Designing a minibinder against a Streptomyces IclR-ED domain-containing protein

An arginine on one of the target's strands is the landmark of this site, a positive charge beside a nonpolar patch of valines and leucines. The target is an IclR-ED domain-containing protein from Streptomyces, possibly a single domain of it, and the binder is a 91-residue minibinder.

Target sequence: MSLKRHVRTRVTVVRAGDTTTLVSLEGWYGGVLLAPVDTRIVVAAVGMSRHCLPDTQLWVMARHTARAAEDLDLRGWEPCSLPRAA

Starting binder: MKKEEQIKLAEEVYEFLQEIVKNFNVEDLKEILETYREFMFEFDDLFDKGLKTKKLIKVKSAFNKFMIKLVAGEKNLSIKEFEEALKELKQ

Here is the predicted structure of the unmutated complex.
């Protein structure tokens, strides 16, 4: 199976730790698997403290055909909803 | 000791994977995925305690790779990568 382009993907923050945040990705194995992400990247993208991150949603560019979380190659993080401070 | 906590978690995960390989039934998938999330949270709880080591990251990664293959429906599931990571953790 050939690698596919990055696709704009909705992600939900499931758990935000000190350095590692777990996200689920819509359309990647039905959203049932977790991908680890550097917490600082997610905090910077949302503009909220780590303690507010659980259940927030973001957009990311992801390779949906990845068969390992390390191969998702997540980039281009953006908040999904309107920012409150904007 | 903090190493004992890491090994205990990794051995619990190992038992879970062995049971999946021996007795997996698609009807169990929901319960398996609930347990998967709990273990992933437990790994990250240890990371928050300052135990985010290369060895423990490798154990967690091997576990997650197994679960991805399970959800993908792969027929020849192997716990060998997890076993290798566990062995390194115990060293």
């Amino acid at each position: 199976m050939s690698l596919k382009r990055h696709v704009r993907t909705r992600v939900t923050v499931v758990r935000a730790g000190d350095t590692t945040t777990l996200v689920s990705l819509e359309g990647w194995y039905g959203g049932v698997l977790l991908a680890p992400v550097d917490t600082r990247i997610v905090v910077a993208a949302v503009g909220m403290s780590r303690h507010c991150l659980p259940d927030t949603q973001l957009w990311v560019m992801a390779r949906h055909t990845a068969r390992a979380a390390e191969d998702l190659d997540l980039r281009g993080w953006e908040p999904c909803s309107l920012p409150r401070a904007a | 000791m903090k190493k004992e906590e890491q090994i205990k978690l990794a051995e619990e995960v190992y038992e879970f994977l062995q049971e999946i390989v021996k007795n997996f039934n698609v009807e169990d998938l929901k319960e398996i995925l609930e347990t998967y999330r709990e273990f992933m949270f437990e790994f990250d709880d240890l990371f928050d305690k300052g135990l985010k080591t290369k060895k423990l990251i490798k154990v967690k990664s091997a576990f997650n790779k197994f679960m991805i293959k399970l959800v993908a429906g792969e027929k020849n599931l192997s716990i060998k990568e997890f076993e290798e990571a566990l062995k390194e953790l115990k060293q």

Every structure, and every gain or loss in binding, was computed rather than measured. Each mutant was built from and compared with the reference, the best design up to that point.

Mutant 1. When introduced into the starting binder, S61H greatly impaired predicted binding. Ser61, on binder helix 3, had hydrogen-bonded to target Glu70. Histidine kept that bond and added packing, but the hydrogen bond from binder Lys52 to target Thr19 disappeared. The larger ring may have shifted the binder, costing it a contact elsewhere.

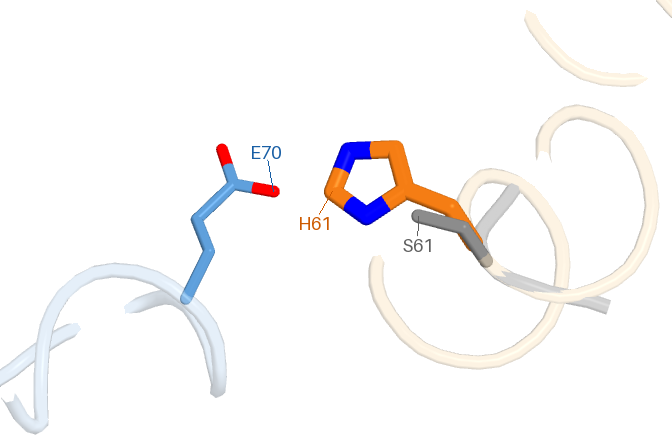
S61H beside target Glu70, with the old side chain in gray, the new one in orange and the target's residues in blue. Throughout, dashed lines are the polar contacts of just the one model drawn; the description keeps to bonds found in a majority of the models.

Mutant 2. For D48Y, the predicted affinity fell steeply from the reference. Asp48, on binder helix 2, had formed a salt bridge with target Arg15 and a hydrogen bond to the backbone of target Asp18, despite that residue's like charge. The mutant could not be placed reliably, probably because a bulky, neutral ring cannot do the work of a compact carboxylate.

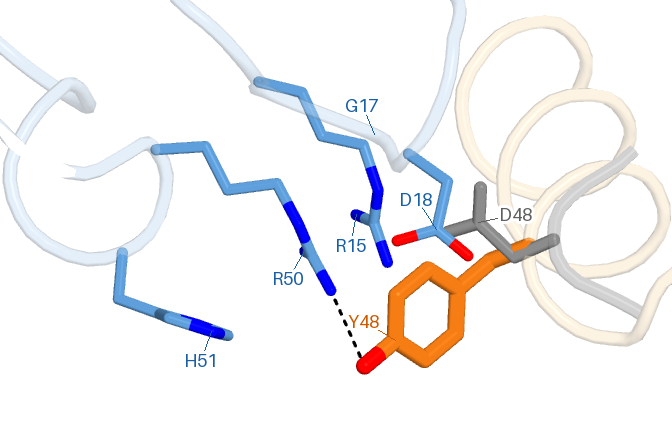
D48Y with target Arg15, Gly17 and Asp18.

Mutant 3. Under D48Y+K52V, the modelled interface became far weaker, and the binding mode was uncertain. Lys52, in a binder loop, had hydrogen-bonded to target Thr19 and Thr20, which a valine side chain cannot do. Since D48Y was damaging alone, the valine's own effect remained unknown.

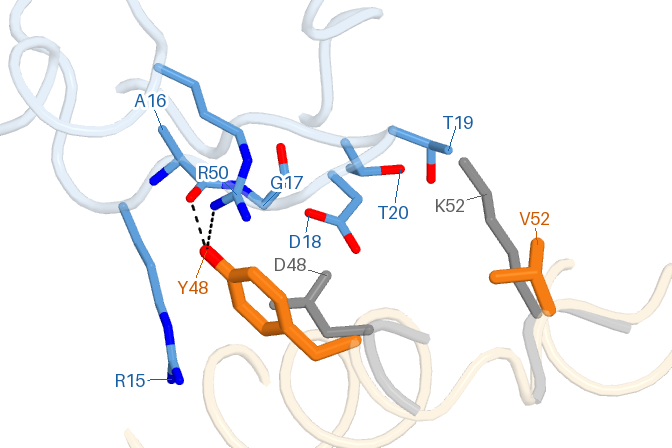
D48Y+K52V with target Arg15, Asp18, Thr19 and Thr20.

Mutant 4. With Y36E, the binder was predicted to rank far below the reference. Tyr36, on helix 2, had rested against target Leu33 and Leu34 and hydrogen-bonded to the Leu34 backbone. No dependable complex emerged with glutamate, whose shorter, charged side chain presumably made a poor cover for the leucines.

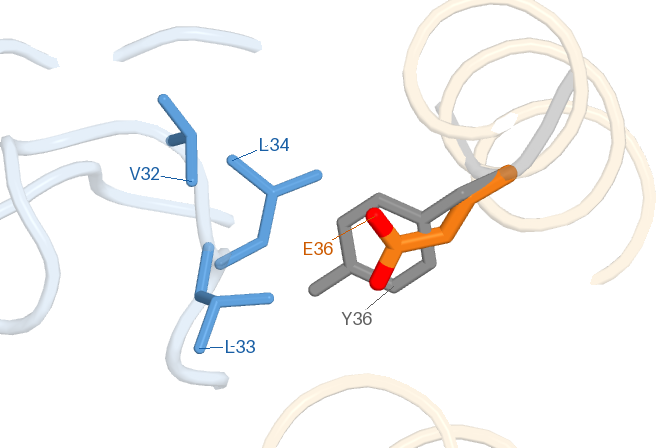
Y36E, laid onto the earlier design's pose, with target Val32, Leu33 and Leu34.

Mutant 5. D45Q+A72V, set against the reference, was predicted to bind much more weakly. Binder Asp45 on helix 2 had paired with target Arg15, and Ala72 on helix 3 had touched target Tyr29. Glutamine removed a charge and valine added bulk, but with the mutant's position unresolved, neither could be singled out.

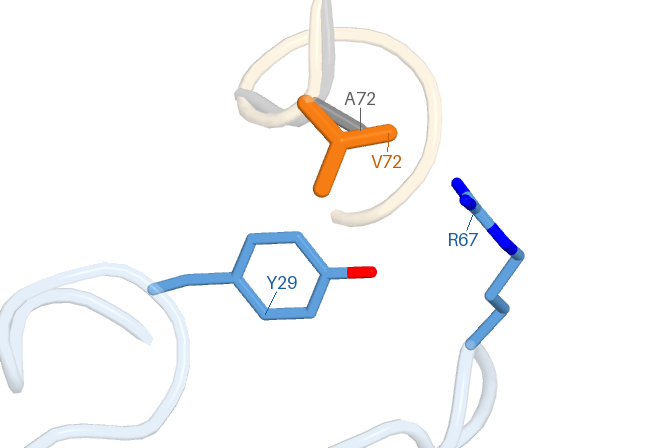
A72V, laid onto the earlier design's pose, with target Tyr29 and Arg67.

Mutant 6. When the binder carried F47A+E74F, its predicted affinity fell. Phe47 on helix 2 had grazed target Thr20, whereas alanine made no lasting contact. In a binder loop, Glu74 and its replacement both only brushed target Arg67. Losing a ring or a charge near the target may have mattered, but such faint contacts did not settle the cause.

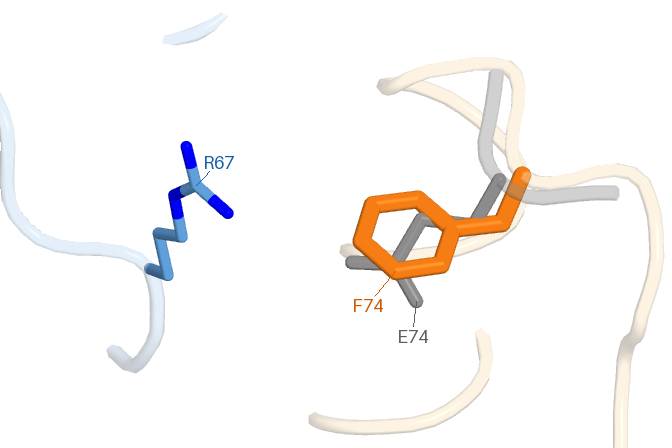
E74F beside target Arg67.

Mutant 7. Introducing F41L+K52R severely impaired predicted binding and left no trustworthy model of the complex. Phe41, on helix 2, had lain against target Val14, Arg15 and Leu22, a surface that leucine might cover less fully. Arginine kept the charge of binder Lys52, but its broader tip may have suited target Thr19 and Thr20 less well. Either substitution could have been responsible.

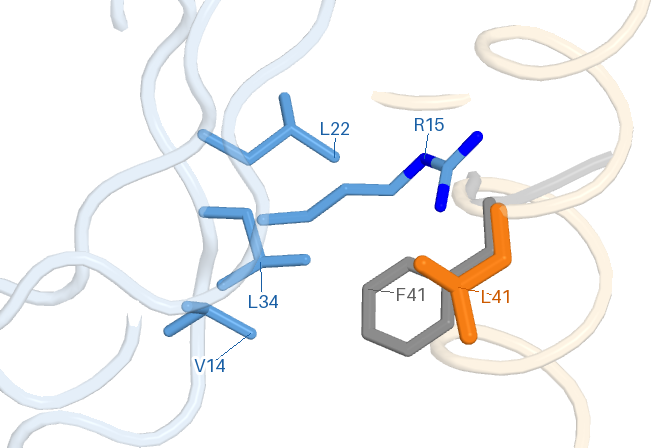
F41L, laid onto the earlier design's pose, with target Val14, Arg15, Leu22 and Leu34.

Mutant 8. For M40Q+F41L, the computed affinity declined sharply, and the docking was unreliable. Met40, on helix 2, had packed against target Leu22 and Leu34. A polar amide there, next to a smaller residue at binder position 41, plausibly eroded one continuous nonpolar surface, although the two effects were not separated.

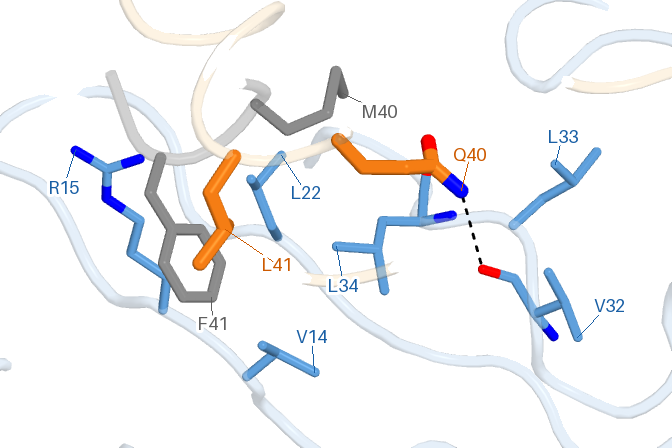
M40Q+F41L with target Val14, Arg15, Leu22 and Leu34.

Mutant 9. Under I68V, the modelled interface became stronger. Ile68, on binder helix 3, had nestled among target Trp28, Tyr29, Leu33, Arg67 and Ala68. Valine, one methylene smaller, kept all of these except Ala68. The gain suggested a tight space that a smaller branched side chain filled more comfortably. This mutant became the reference.

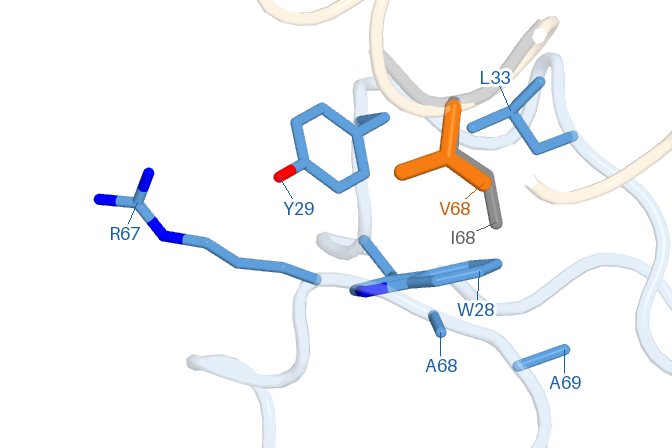
I68V with target Trp28, Tyr29, Leu33, Arg67 and Ala68.

Mutant 10. With D45E+F47Y, the binder was predicted to rank above the reference. On helix 2, Glu45 only skimmed target Arg15, giving up the salt bridge that Asp45 had made. Phe47 had lightly touched target Thr19 and Thr20, and tyrosine grazed just Thr20. These contacts did not explain the gain, but they indicated that the salt bridge from position 45 was dispensable here. Both substitutions were carried forward.

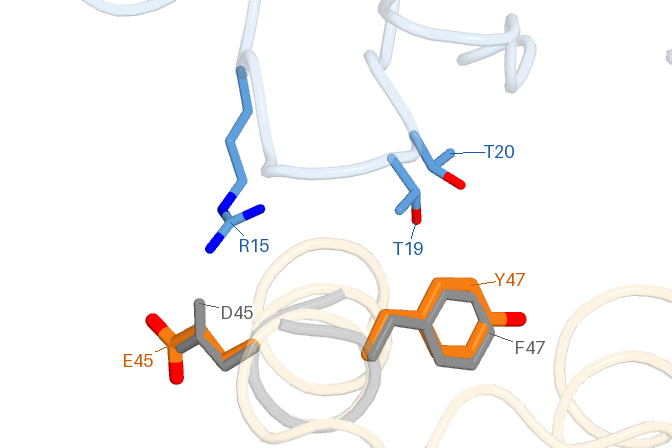
D45E+F47Y with target Arg15, Thr19 and Thr20.

Mutant 11. E31P+E38K, compared with the reference, was predicted to bind more strongly. Neither position on helix 2 engaged the target steadily, before or after. The pair made the binder less negative, and proline restricts the backbone, so an indirect effect on charge or shape was possible, though the contacts offered no explanation. Both substitutions joined the reference.

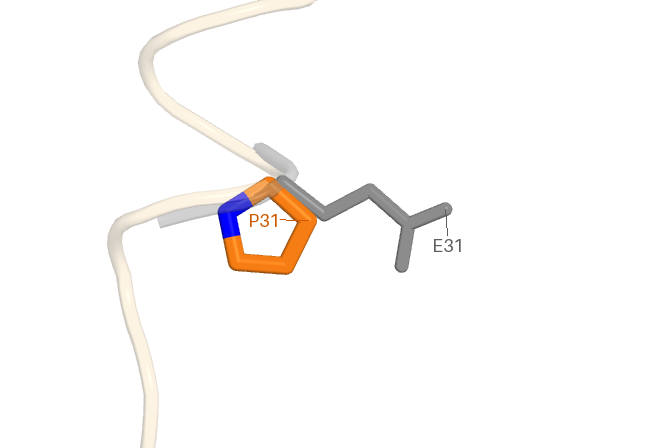
E31P, with no target residue close enough to be drawn.

Mutant 12. Once the binder carried F41D+K60Q, its expected affinity dropped steeply. Aspartate at 41 kept the contact with target Arg15 but lost Val14 and Leu22. On helix 3, Lys60 had brushed target Thr20, Leu22 and Pro36, and glutamine brushed only the latter two. A new salt bridge from binder Asp44 to Arg15 did not compensate. Lost nonpolar packing was the likeliest cause, though F41D was not tried alone.

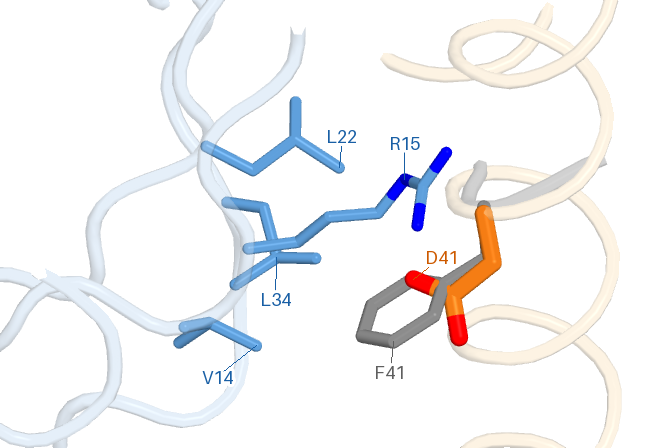
F41D with target Val14, Arg15, Leu22 and Leu34.

Mutant 13. On introduction of R37T+K52E, predicted binding was badly impaired, with no settled arrangement on the target. Arg37, on helix 2, had made only glancing contact with target Val14 and Leu34. Glutamate reversed the charge of binder Lys52 and removed the amine that bonded to target Thr19 and Thr20. That seemed the greater disruption, but R37T could have contributed.

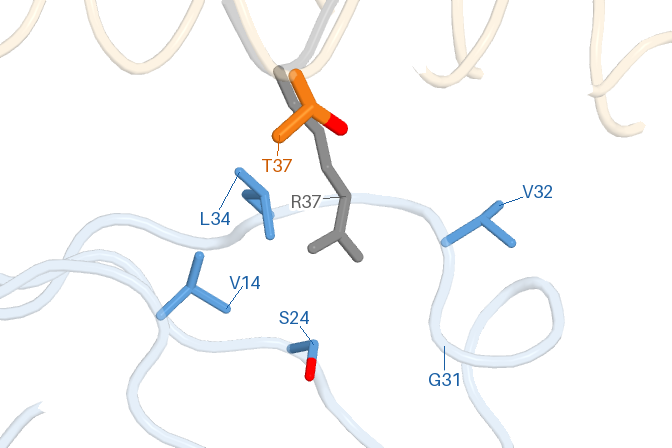
R37T with target Val14, Val32 and Leu34.

Mutant 14. For F41L+D48L, the predicted affinity declined far below the reference, and the binder's placement was doubtful. Both binder residues had met target Arg15, Phe41 by packing and Asp48 by charge. Leucine at 48 could form neither that salt bridge nor the hydrogen bond to the target Asp18 backbone. This agreed with D48Y, although F41L clouded the attribution.

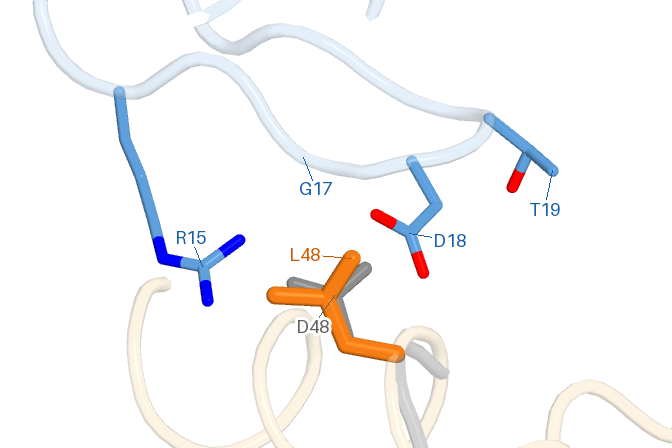
D48L, laid onto the earlier design's pose, with target Arg15, Gly17, Asp18 and Thr19.

Mutant 15. Under Y36F+M40S, the computed interface became much weaker, and no convincing complex was found. Phenylalanine kept the ring of binder Tyr36 but lacked the hydroxyl for bonding to the target Leu34 backbone. Serine was probably too small and polar to replace Met40 against target Leu22 and Leu34. Either loss might have sufficed.

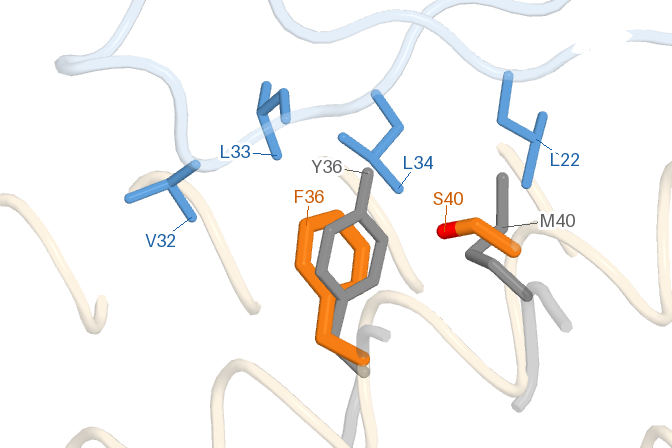
Y36F+M40S with target Leu22, Val32, Leu33 and Leu34.

Mutant 16. With V68L, the binder was predicted to rank far below the reference. Binder Val68 had been touching target Trp28, Leu33 and Arg67, and leucine also reached Tyr29 and Ala68. However, binder Val71 lost its contact with target Leu33. Leucine, which branches farther from the backbone than valine or isoleucine, may have propped helix 3 away, so touching more residues did not mean fitting better.

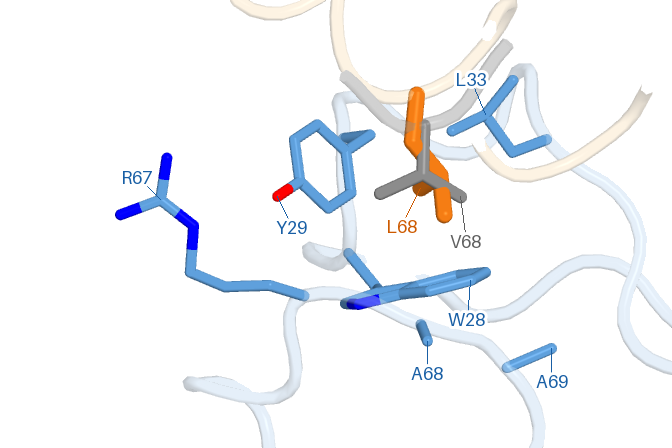
V68L with target Trp28, Tyr29, Leu33, Arg67 and Ala68.

The best design was mutant 11, which carried E31P+E38K+D45E+F47Y+I68V and was predicted to bind far better than the starting binder.

Final binder: MKKEEQIKLAEEVYEFLQEIVKNFNVEDLKPILETYRKFMFEFDELYDKGLKTKKLIKVKSAFNKFMVKLVAGEKNLSIKEFEEALKELKQ

In its confidently modelled interface, binder Tyr47 packed against target Thr20, Lys65 lay against target Ala68, and Glu74 formed a salt bridge with target Arg67.

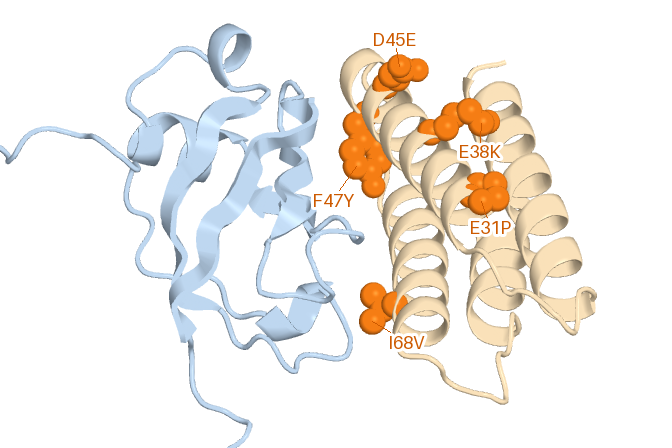
The whole final complex, with the target in pale blue, the binder in pale orange and the side chains that differ from the start as orange spheres.

What this target wanted, according to the predictions, was nonpolar packing edged by well-placed polar groups. On binder helix 2, they favored tyrosine at 36 for target Leu33 and Leu34, and a compact acid at 48 for target Arg15 and the Asp18 backbone. Paired substitutions gave less direct support to methionine at 40 and phenylalanine at 41 over the patch around target Leu22, and to lysine at 52 for target Thr19 and Thr20. On helix 3, the predictions favored small side chains: serine over histidine at 61, and valine over isoleucine and especially leucine at 68. They argued against placing charged or polar side chains on the nonpolar patch, removing the acid at 48, or adding bulk at 61 or 68.